The binder covers a patch of the Mastrevirus capsid protein made of several strands, their neighbouring loops and a small piece of helix. The patch mixes hydrophobic side chains with polar groups and exposed backbone, and the binder is a nanobody (VHH).

Target sequence: MSTRGKRIVTYKRDPERQKRQRKKKALGVSTWDDVARLAATPAISLRDRPSLQVAQFTWTQNKVPVVFNPGGTVYLMTMYPFGGSEAQRHANTTMTYKMSIGQEVQLDKAFYASCGMYYMQWWLVYDKASTGTLPATSTIFDTFYQNFPNTWTVARDVCHRFIVKRKWKTILTSNGVDISKPGQICAPAKQRVGVNKFFKKLGVKTEWKNSSTGDIGDIKSGALYLIGAPSHGVVCNVYGRFRVYFKSVGNQ

Starting nanobody: QVQLVESGGALVQPGGSLRLSCAASGFTVYNYEMRWYRQAPGKEREWVAFISPANGYKSYEDSVKGRFTISRDDARNTVYLQMNSLKPEDTAVYYCAKISYPPDLGVPISWGQGTQVTVSS

The two are predicted to dock like this:
Amino acid sequence: MSTRGKRIVTYKRDPERQKRQRKKKALGVSTWDDVARLAATPAISLRDRPSLQVAQFTWTQNKVPVVFNPGGTVYLMTMYPFGGSEAQRHANTTMTYKMSIGQEVQLDKAFYASCGMYYMQWWLVYDKASTGTLPATSTIFDTFYQNFPNTWTVARDVCHRFIVKRKWKTILTSNGVDISKPGQICAPAKQRVGVNKFFKKLGVKTEWKNSSTGDIGDIKSGALYLIGAPSHGVVCNVYGRFRVYFKSVGNQ
Amino acid sequence: QVQLVESGGALVQPGGSLRLSCAASGFTVYNYEMRWYRQAPGKEREWVAFISPANGYKSYEDSVKGRFTISRDDARNTVYLQMNSLKPEDTAVYYCAKISYPPDLGVPISWGQGTQVTVSS
């Protein structure tokens, strides 16, 4: 599946802004070659492409943060119930292209009194052959150094099933001061870090069952996971809001 | 259809123990964050414990740490809450909950009907 490197800042129904155009039923594609061809070939403008649908969701709806533990945690991102709204799929095949992530990542207060540097390792992983069950991180990755998730690579025996689409870190520090207590005098530390990311050209194809829930059990094949694993045995609490940009592929 | 059926609530003396069960149908508990909540008469429903999807990481509200243990039996599709060293303030209706993060205005929490736990001499 091709990827695209264009930067279009609008999130309107016509994502390249009103009257803007993007890719054709192009082989989806976008490789760099395809981006260069779009720039040189006006007839393949973004105006000729279907508008992307947007599904938005929030991890703090029940006021308890999402917890990322030392073994790593897997969360489904492709959650499109069948229906008529913009956030709902209209067919049993979808393509997911873009994702925005807005997060607040916090070191768990149990670790505030430690003095150290830690990170939260993040991945977006495409599971081409999902089975209706979330995989454990140890099914996806070779997790030999459990405390150093930056060293985890996709296990050799499943490298054709799991494709890492994106990988990044969030650095956290603690200076030994418990900022949750009143009256503390502290030097700045990154015990709480805001993160904003926008990803394009994800190229995730999802085949859905004829059920309507939009959860992992509703997926016949093809899922996108957000995976996070903290380093050094710490725990992180995460609040987040996400937009996932997709389209329903006709006739299906 | 999602169903959660709690059981195991009883009258017990202070210092006693109980094990609550939450039998689930219509979904696989392994795939979801599962939680226990409780509600005492006249009070708001409060979070007690959760277990993460897949790897089964466990977390507890401060007042129950060291006394309560959440667990999951994937073969029986059942979540448990082992409650030890029970205190009168643990008296409440206990609810099992399935947590999901559906887009937009979907239903983020599915509840059972609850099971009564009473701790009194």

Every structure and binding effect described here is computed, not measured. Residues are numbered sequentially along each chain, without an antibody numbering scheme. Each step makes one or more changes to the incumbent, the best nanobody so far.

Does the pair p.Tyr30Arg and p.Asn55Ser leave predicted binding better or worse than in the starting design?

Prediction: Far worse. In the incumbent, CDR1 Tyr30 rests against target Thr133, while CDR2 Asn55 hydrogen-bonds to target Asn69 and the backbone of Gly72. The variant has no reliable placement on the target. Losing the ring or shortening the polar side chain could be responsible, and neither change is kept.

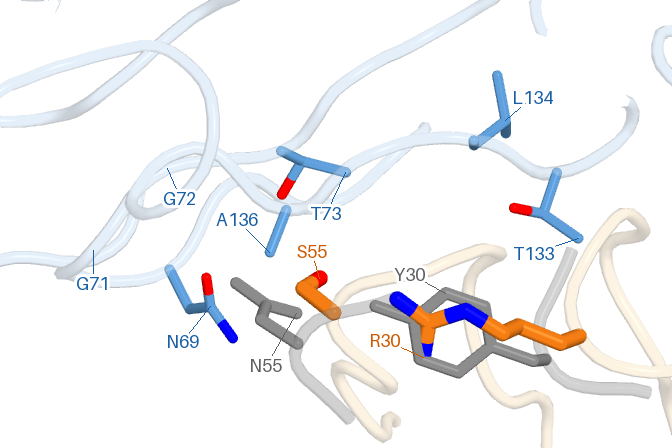
Changes p.Tyr30Arg and p.Asn55Ser near target Asn69, Gly72 and Thr133, with old side chains gray, new ones orange and target residues blue. Each close-up shows one of several predicted models, with close polar atoms joined by dashes; some don't hold up in repeat predictions, and the text doesn't count them.

With p.Leu105Arg, does modelled binding to the target drop?

Prediction: No, it climbs. Neither leucine nor arginine at this CDR3 position keeps a lasting contact with the target, so the contacts do not explain the gain. Arg105 joins the incumbent.

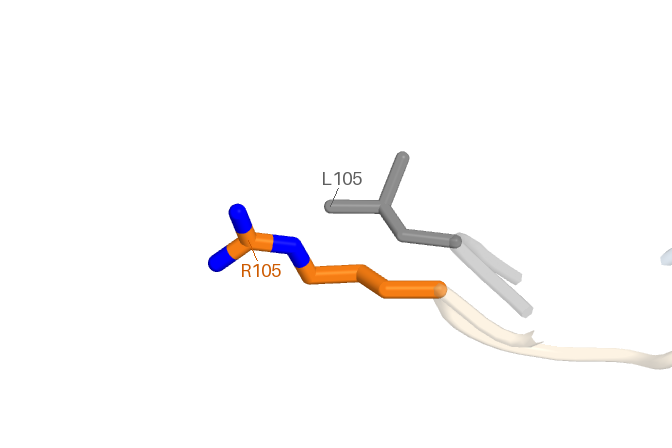
Change p.Leu105Arg, with no target residue near enough to draw.

Is predicted binding preserved, improved or reduced following p.Ala54Pro, p.Tyr101Ile and p.Ile109Val?

Prediction: Greatly reduced. CDR3 Tyr101 lies against target Trp59 and Val66. CDR2 Ala54 only grazes target Leu134 and Pro135, as CDR3 Ile109 does target Gln61 and Asn62. The variant cannot be placed with confidence. Loss of the aromatic ring is a plausible cause, although proline could also distort CDR2. The incumbent stays.

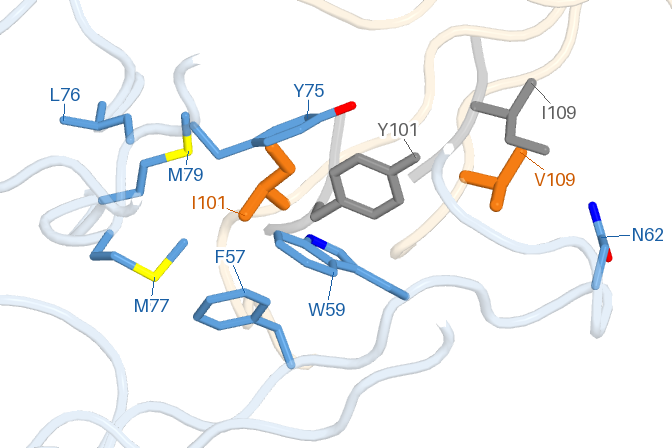
Changes p.Tyr101Ile and p.Ile109Val near target Trp59, Asn62 and Tyr75.

Do p.Ala54Phe and p.Ile109Gln improve complementarity at the interface?

Prediction: No, binding worsens sharply. Both original residues touch the target only lightly, yet the variant has no dependable bound position and is dropped. Phenylalanine may be too bulky beside target Leu134 and Pro135, but its effect cannot be separated from that of the polar glutamine.

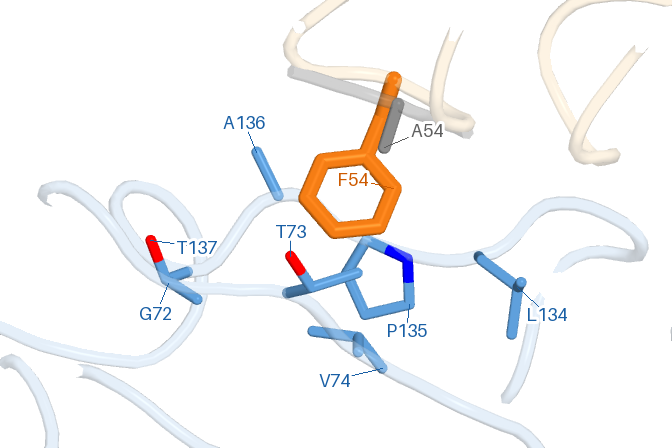
Change p.Ala54Phe near target Val74, Leu134 and Pro135.

Does p.Asn55Asp leave predicted binding better or worse than the incumbent's?

Prediction: Neither; binding looks about equal. The hydrogen bonds to target Asn69 and Gly72 give way to glancing contacts with Gly71, Gly72, Ala136 and Thr137. This suggests that those bonds add little net benefit over a similarly sized polar residue. The incumbent keeps Asn55.

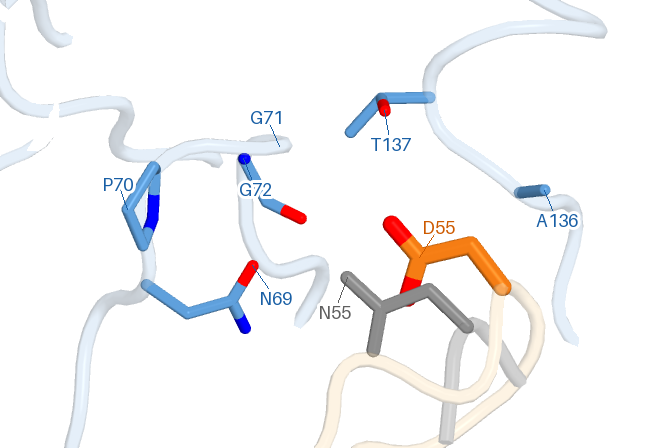
Change p.Asn55Asp near target Asn69, Gly72 and Ala136.

In the variant with p.Glu33Tyr, p.Pro53Met and p.Pro103Leu, does modelled binding drop?

Prediction: Yes, it drops steeply. The changes reach all three CDRs: Glu33 hydrogen-bonds to target Tyr75, Pro53 sits against target Leu134, and Pro103 meets target Ala55, Met79 and Pro81. No trustworthy complex emerges for the variant. Replacing a hydrogen-bonding carboxylate and two rigid prolines may disturb both contacts and loop shape, so no single change can be blamed. The incumbent stands.

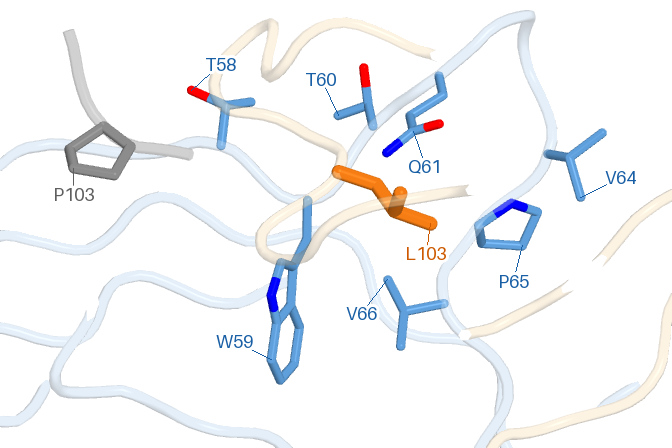
Change p.Pro103Leu, overlaid on the earlier design's pose, near target Thr58, Trp59 and Val64.

Is predicted binding preserved, improved or reduced following p.Phe50Tyr and p.Tyr101Leu?

Prediction: Greatly reduced. CDR2 Phe50 covers target Val67, and binder Tyr101 meets target Trp59 and Val66. With a hydroxyl added to one ring and the other ring removed, the nanobody's placement becomes uncertain. Either change might spoil a hydrophobic contact, and both are discarded.

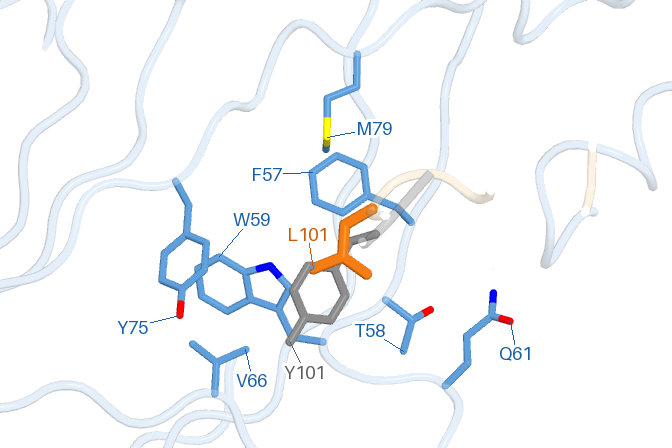
Change p.Tyr101Leu near target Trp59, Val66 and Tyr75.

Does p.Phe50Tyr alone improve complementarity with the target?

Prediction: No, binding becomes far worse. One extra hydroxyl on the ring beside target Val67 is enough to leave no convincing bound arrangement, perhaps because it lacks room or a hydrogen-bond partner. This change could account for the previous result, which therefore says little about binder Leu101. Phe50 stays.

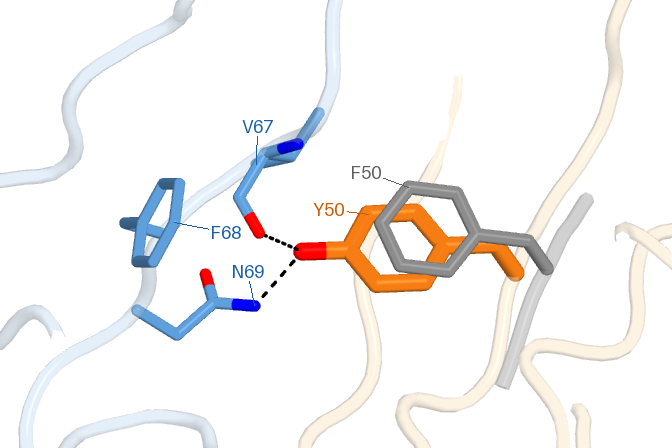
Change p.Phe50Tyr near target Val67, Phe68 and Asn69.

Do p.Ser52Leu, p.Asn55Asp and p.Val107Ile leave predicted binding better or worse than the incumbent's?

Prediction: Far better. CDR2 Ser52 and Asn55 give up their hydrogen bonds, including both to target Asn69. Leu52 brushes target Val67, Asn69, Thr73 and Tyr75, and Asp55 skims target Gly72 and Ala136. CDR3 Ile107 just reaches target Thr213, whereas valine has no regular partner.

The nanobody also shifts, bringing its Phe50 against target Val64 and Pro65. Added hydrophobic contact may outweigh the lost bonds, though the credit belongs to the set. All three changes enter the incumbent.

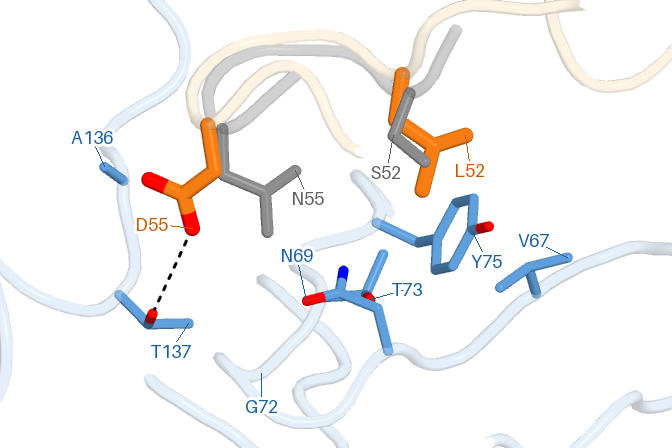
Changes p.Ser52Leu and p.Asn55Asp near target Val67, Asn69, Gly72 and Tyr75.

With p.Tyr32Asn, does modelled binding drop?

Prediction: Yes, it drops. CDR1 Tyr32 hydrogen-bonds to target Asp215 and leans on both Asp215 and Ile216. Asparagine holds no consistent contact, probably because it is too short. A backbone hydrogen bond appears between binder Asp104 and target Gln56 but evidently does not compensate, and Tyr32 stays.

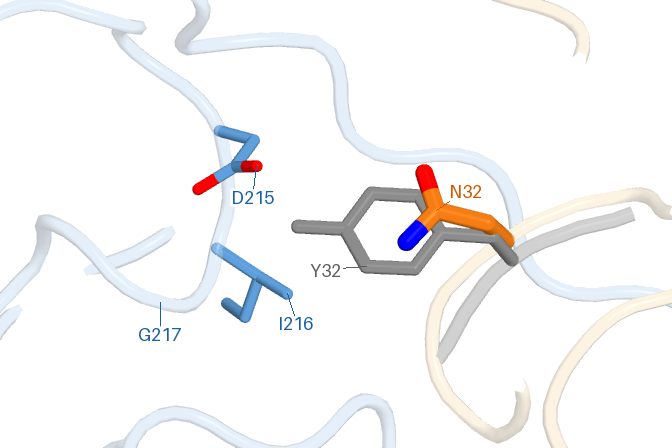
Change p.Tyr32Asn near target Asp215, Ile216 and Gly217.

Is predicted binding preserved, improved or reduced following p.Tyr32Pro, p.Leu52Val and p.Tyr57Leu?

Prediction: Greatly reduced. The changes remove the tyrosine bonded to target Asp215, shorten the lightly engaged binder Leu52, and take away the CDR2 ring lying on target Val67 and Asn69. The variant finds no reliable placement, plausibly because several contacts suffer together. The incumbent is retained.

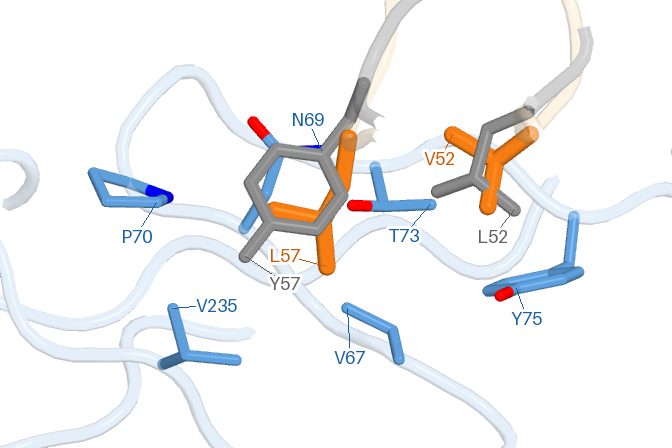
Changes p.Leu52Val and p.Tyr57Leu, overlaid on the earlier design's pose, near target Val67, Asn69 and Pro70.

Does p.Asp55Ile improve complementarity at the interface?

Prediction: No, binding worsens greatly. Binder Asp55 only skims target Gly72 and Ala136, yet isoleucine leaves the complex poorly defined. Since asparagine and aspartate fare alike here, the position seems to suit a small polar residue better than a branched hydrophobic one. Asp55 stays.

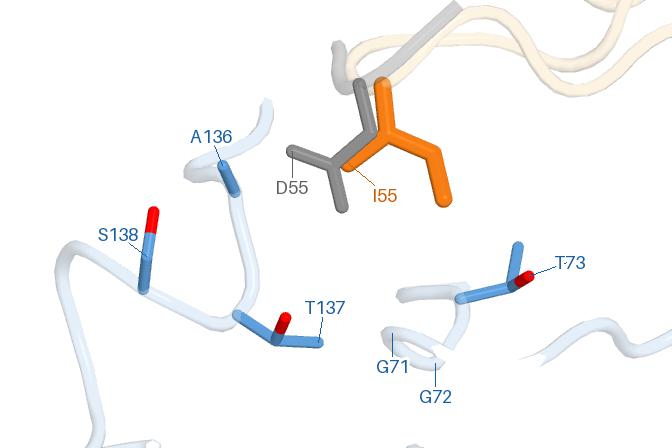
Change p.Asp55Ile near target Gly72, Ala136 and Thr137.

Does p.Asn31Asp leave predicted binding better or worse than the incumbent's?

Prediction: Far worse. CDR1 Asn31 hydrogen-bonds to the backbone of target Gly132 and Leu134 and rests on Ile216. Aspartate instead lies against target Thr133, which binder Tyr30 loses as the nanobody shifts. The likely reason is that an amide can donate hydrogen bonds to backbone carbonyls, whereas a carboxylate cannot. Asn31 stays.

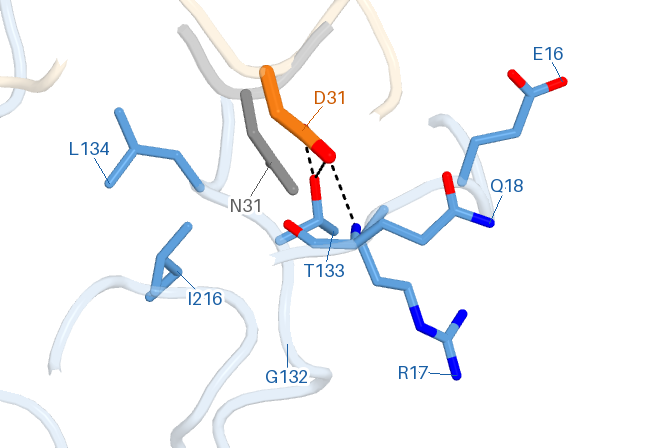
Change p.Asn31Asp near target Gly132, Thr133, Leu134 and Ile216.

In the variant with p.Pro53Gln and p.Asp104Gly, does modelled binding drop?

Prediction: No, it climbs. Gln53 keeps proline's contact with target Leu134 and adds a hydrogen bond to the backbone of target Val74. In CDR3, Asp104 has no stable partner, but the Gly104 backbone bonds to target Thr58 and the backbone of Gln56, perhaps helped by glycine's flexibility.

As the nanobody resettles, its Leu52, Tyr57 and Tyr101 gain contacts with target Asn69, Pro70 and Val66, respectively. Its Trp47 and Phe50 leave target Val64, and Phe50 also leaves Pro65. Both changes are kept, their separate contributions unknown.

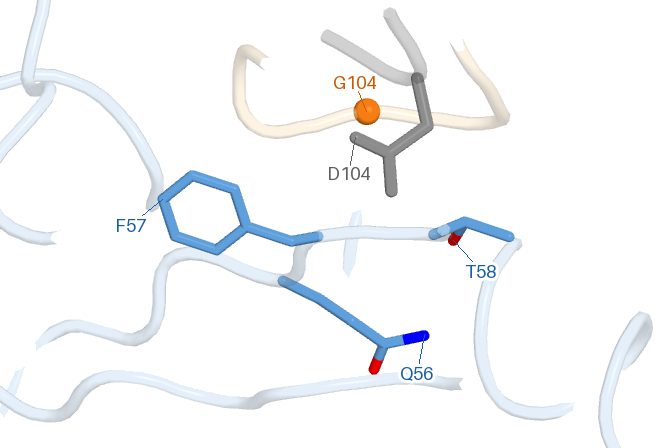
Change p.Asp104Gly near target Gln56, Phe57 and Thr58.

Is predicted binding preserved, improved or reduced following p.Tyr30Ala, p.Asn31Pro and p.Leu52Ile?

Prediction: Greatly reduced. In the incumbent, Tyr30 meets target Thr133, Asn31 bonds to the target backbone at Gly132 and Leu134, and Leu52 sits against target Val67 and Asn69. The variant has no credible bound position and is set aside. Losing the Asn31 amide is a reasonable suspect, given the aspartate result, but the other changes may contribute.

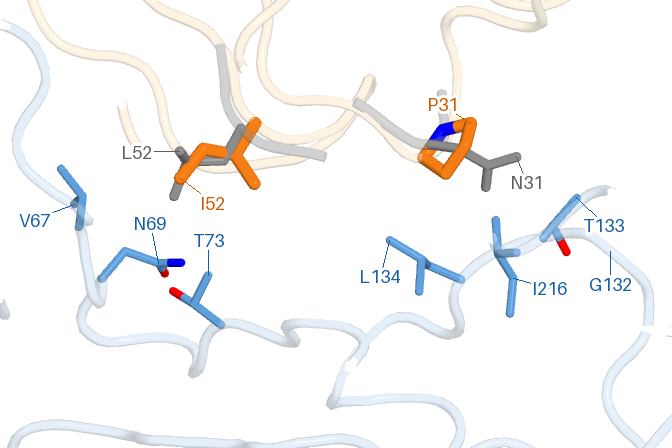
Changes p.Asn31Pro and p.Leu52Ile, overlaid on the earlier design's pose, near target Val67, Asn69, Gly132 and Leu134.

The best design overall carries p.Ser52Leu, p.Pro53Gln, p.Asn55Asp, p.Asp104Gly, p.Leu105Arg and p.Val107Ile. Its interface is modelled with confidence, and it is predicted to bind far better than the starting nanobody.

Final nanobody: QVQLVESGGALVQPGGSLRLSCAASGFTVYNYEMRWYRQAPGKEREWVAFILQADGYKSYEDSVKGRFTISRDDARNTVYLQMNSLKPEDTAVYYCAKISYPPGRGIPISWGQGTQVTVSS

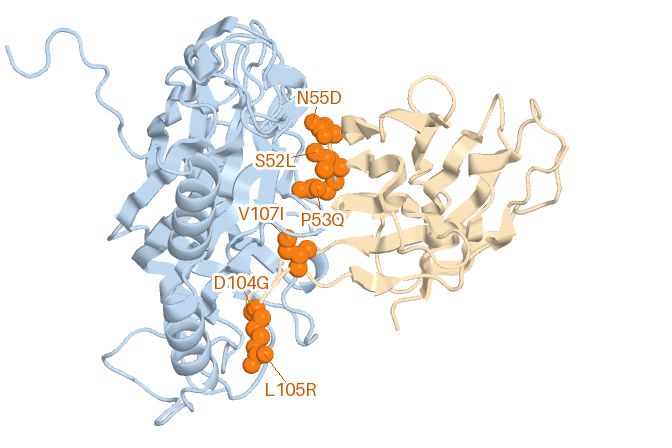
The whole final complex, with the target pale blue, the binder pale orange and side chains that differ from the start as orange spheres.

Against this target, the predictions favor a CDR1 with a hydrogen-bond-donating amide at position 31, facing the target backbone at Gly132 and Leu134, and a tyrosine at 32 that reaches target Asp215. In CDR2 they favor phenylalanine at 50 over target Val67 and a small polar residue, asparagine or aspartate, at 55. Single changes support these choices, as well as arginine over leucine at 105.

Combined changes point less firmly to binder Leu52 and Tyr57 around target Asn69, Gln53 reaching the target backbone, and Gly104 beside target Gln56 and Thr58. In the final model, CDR3 also covers hydrophobic surface: Tyr101 meets target Val66 and Tyr75, Pro103 meets target Ala55, Phe57 and Met79, and Ile107 and Ile109 share target Val64.

The predictions argue against giving the binder aspartate at 31, the shorter asparagine at 32, an added hydroxyl at 50 or isoleucine at 55. More tentatively, they also disfavor phenylalanine or proline at 54 and removing the rings at 30, 57 and 101.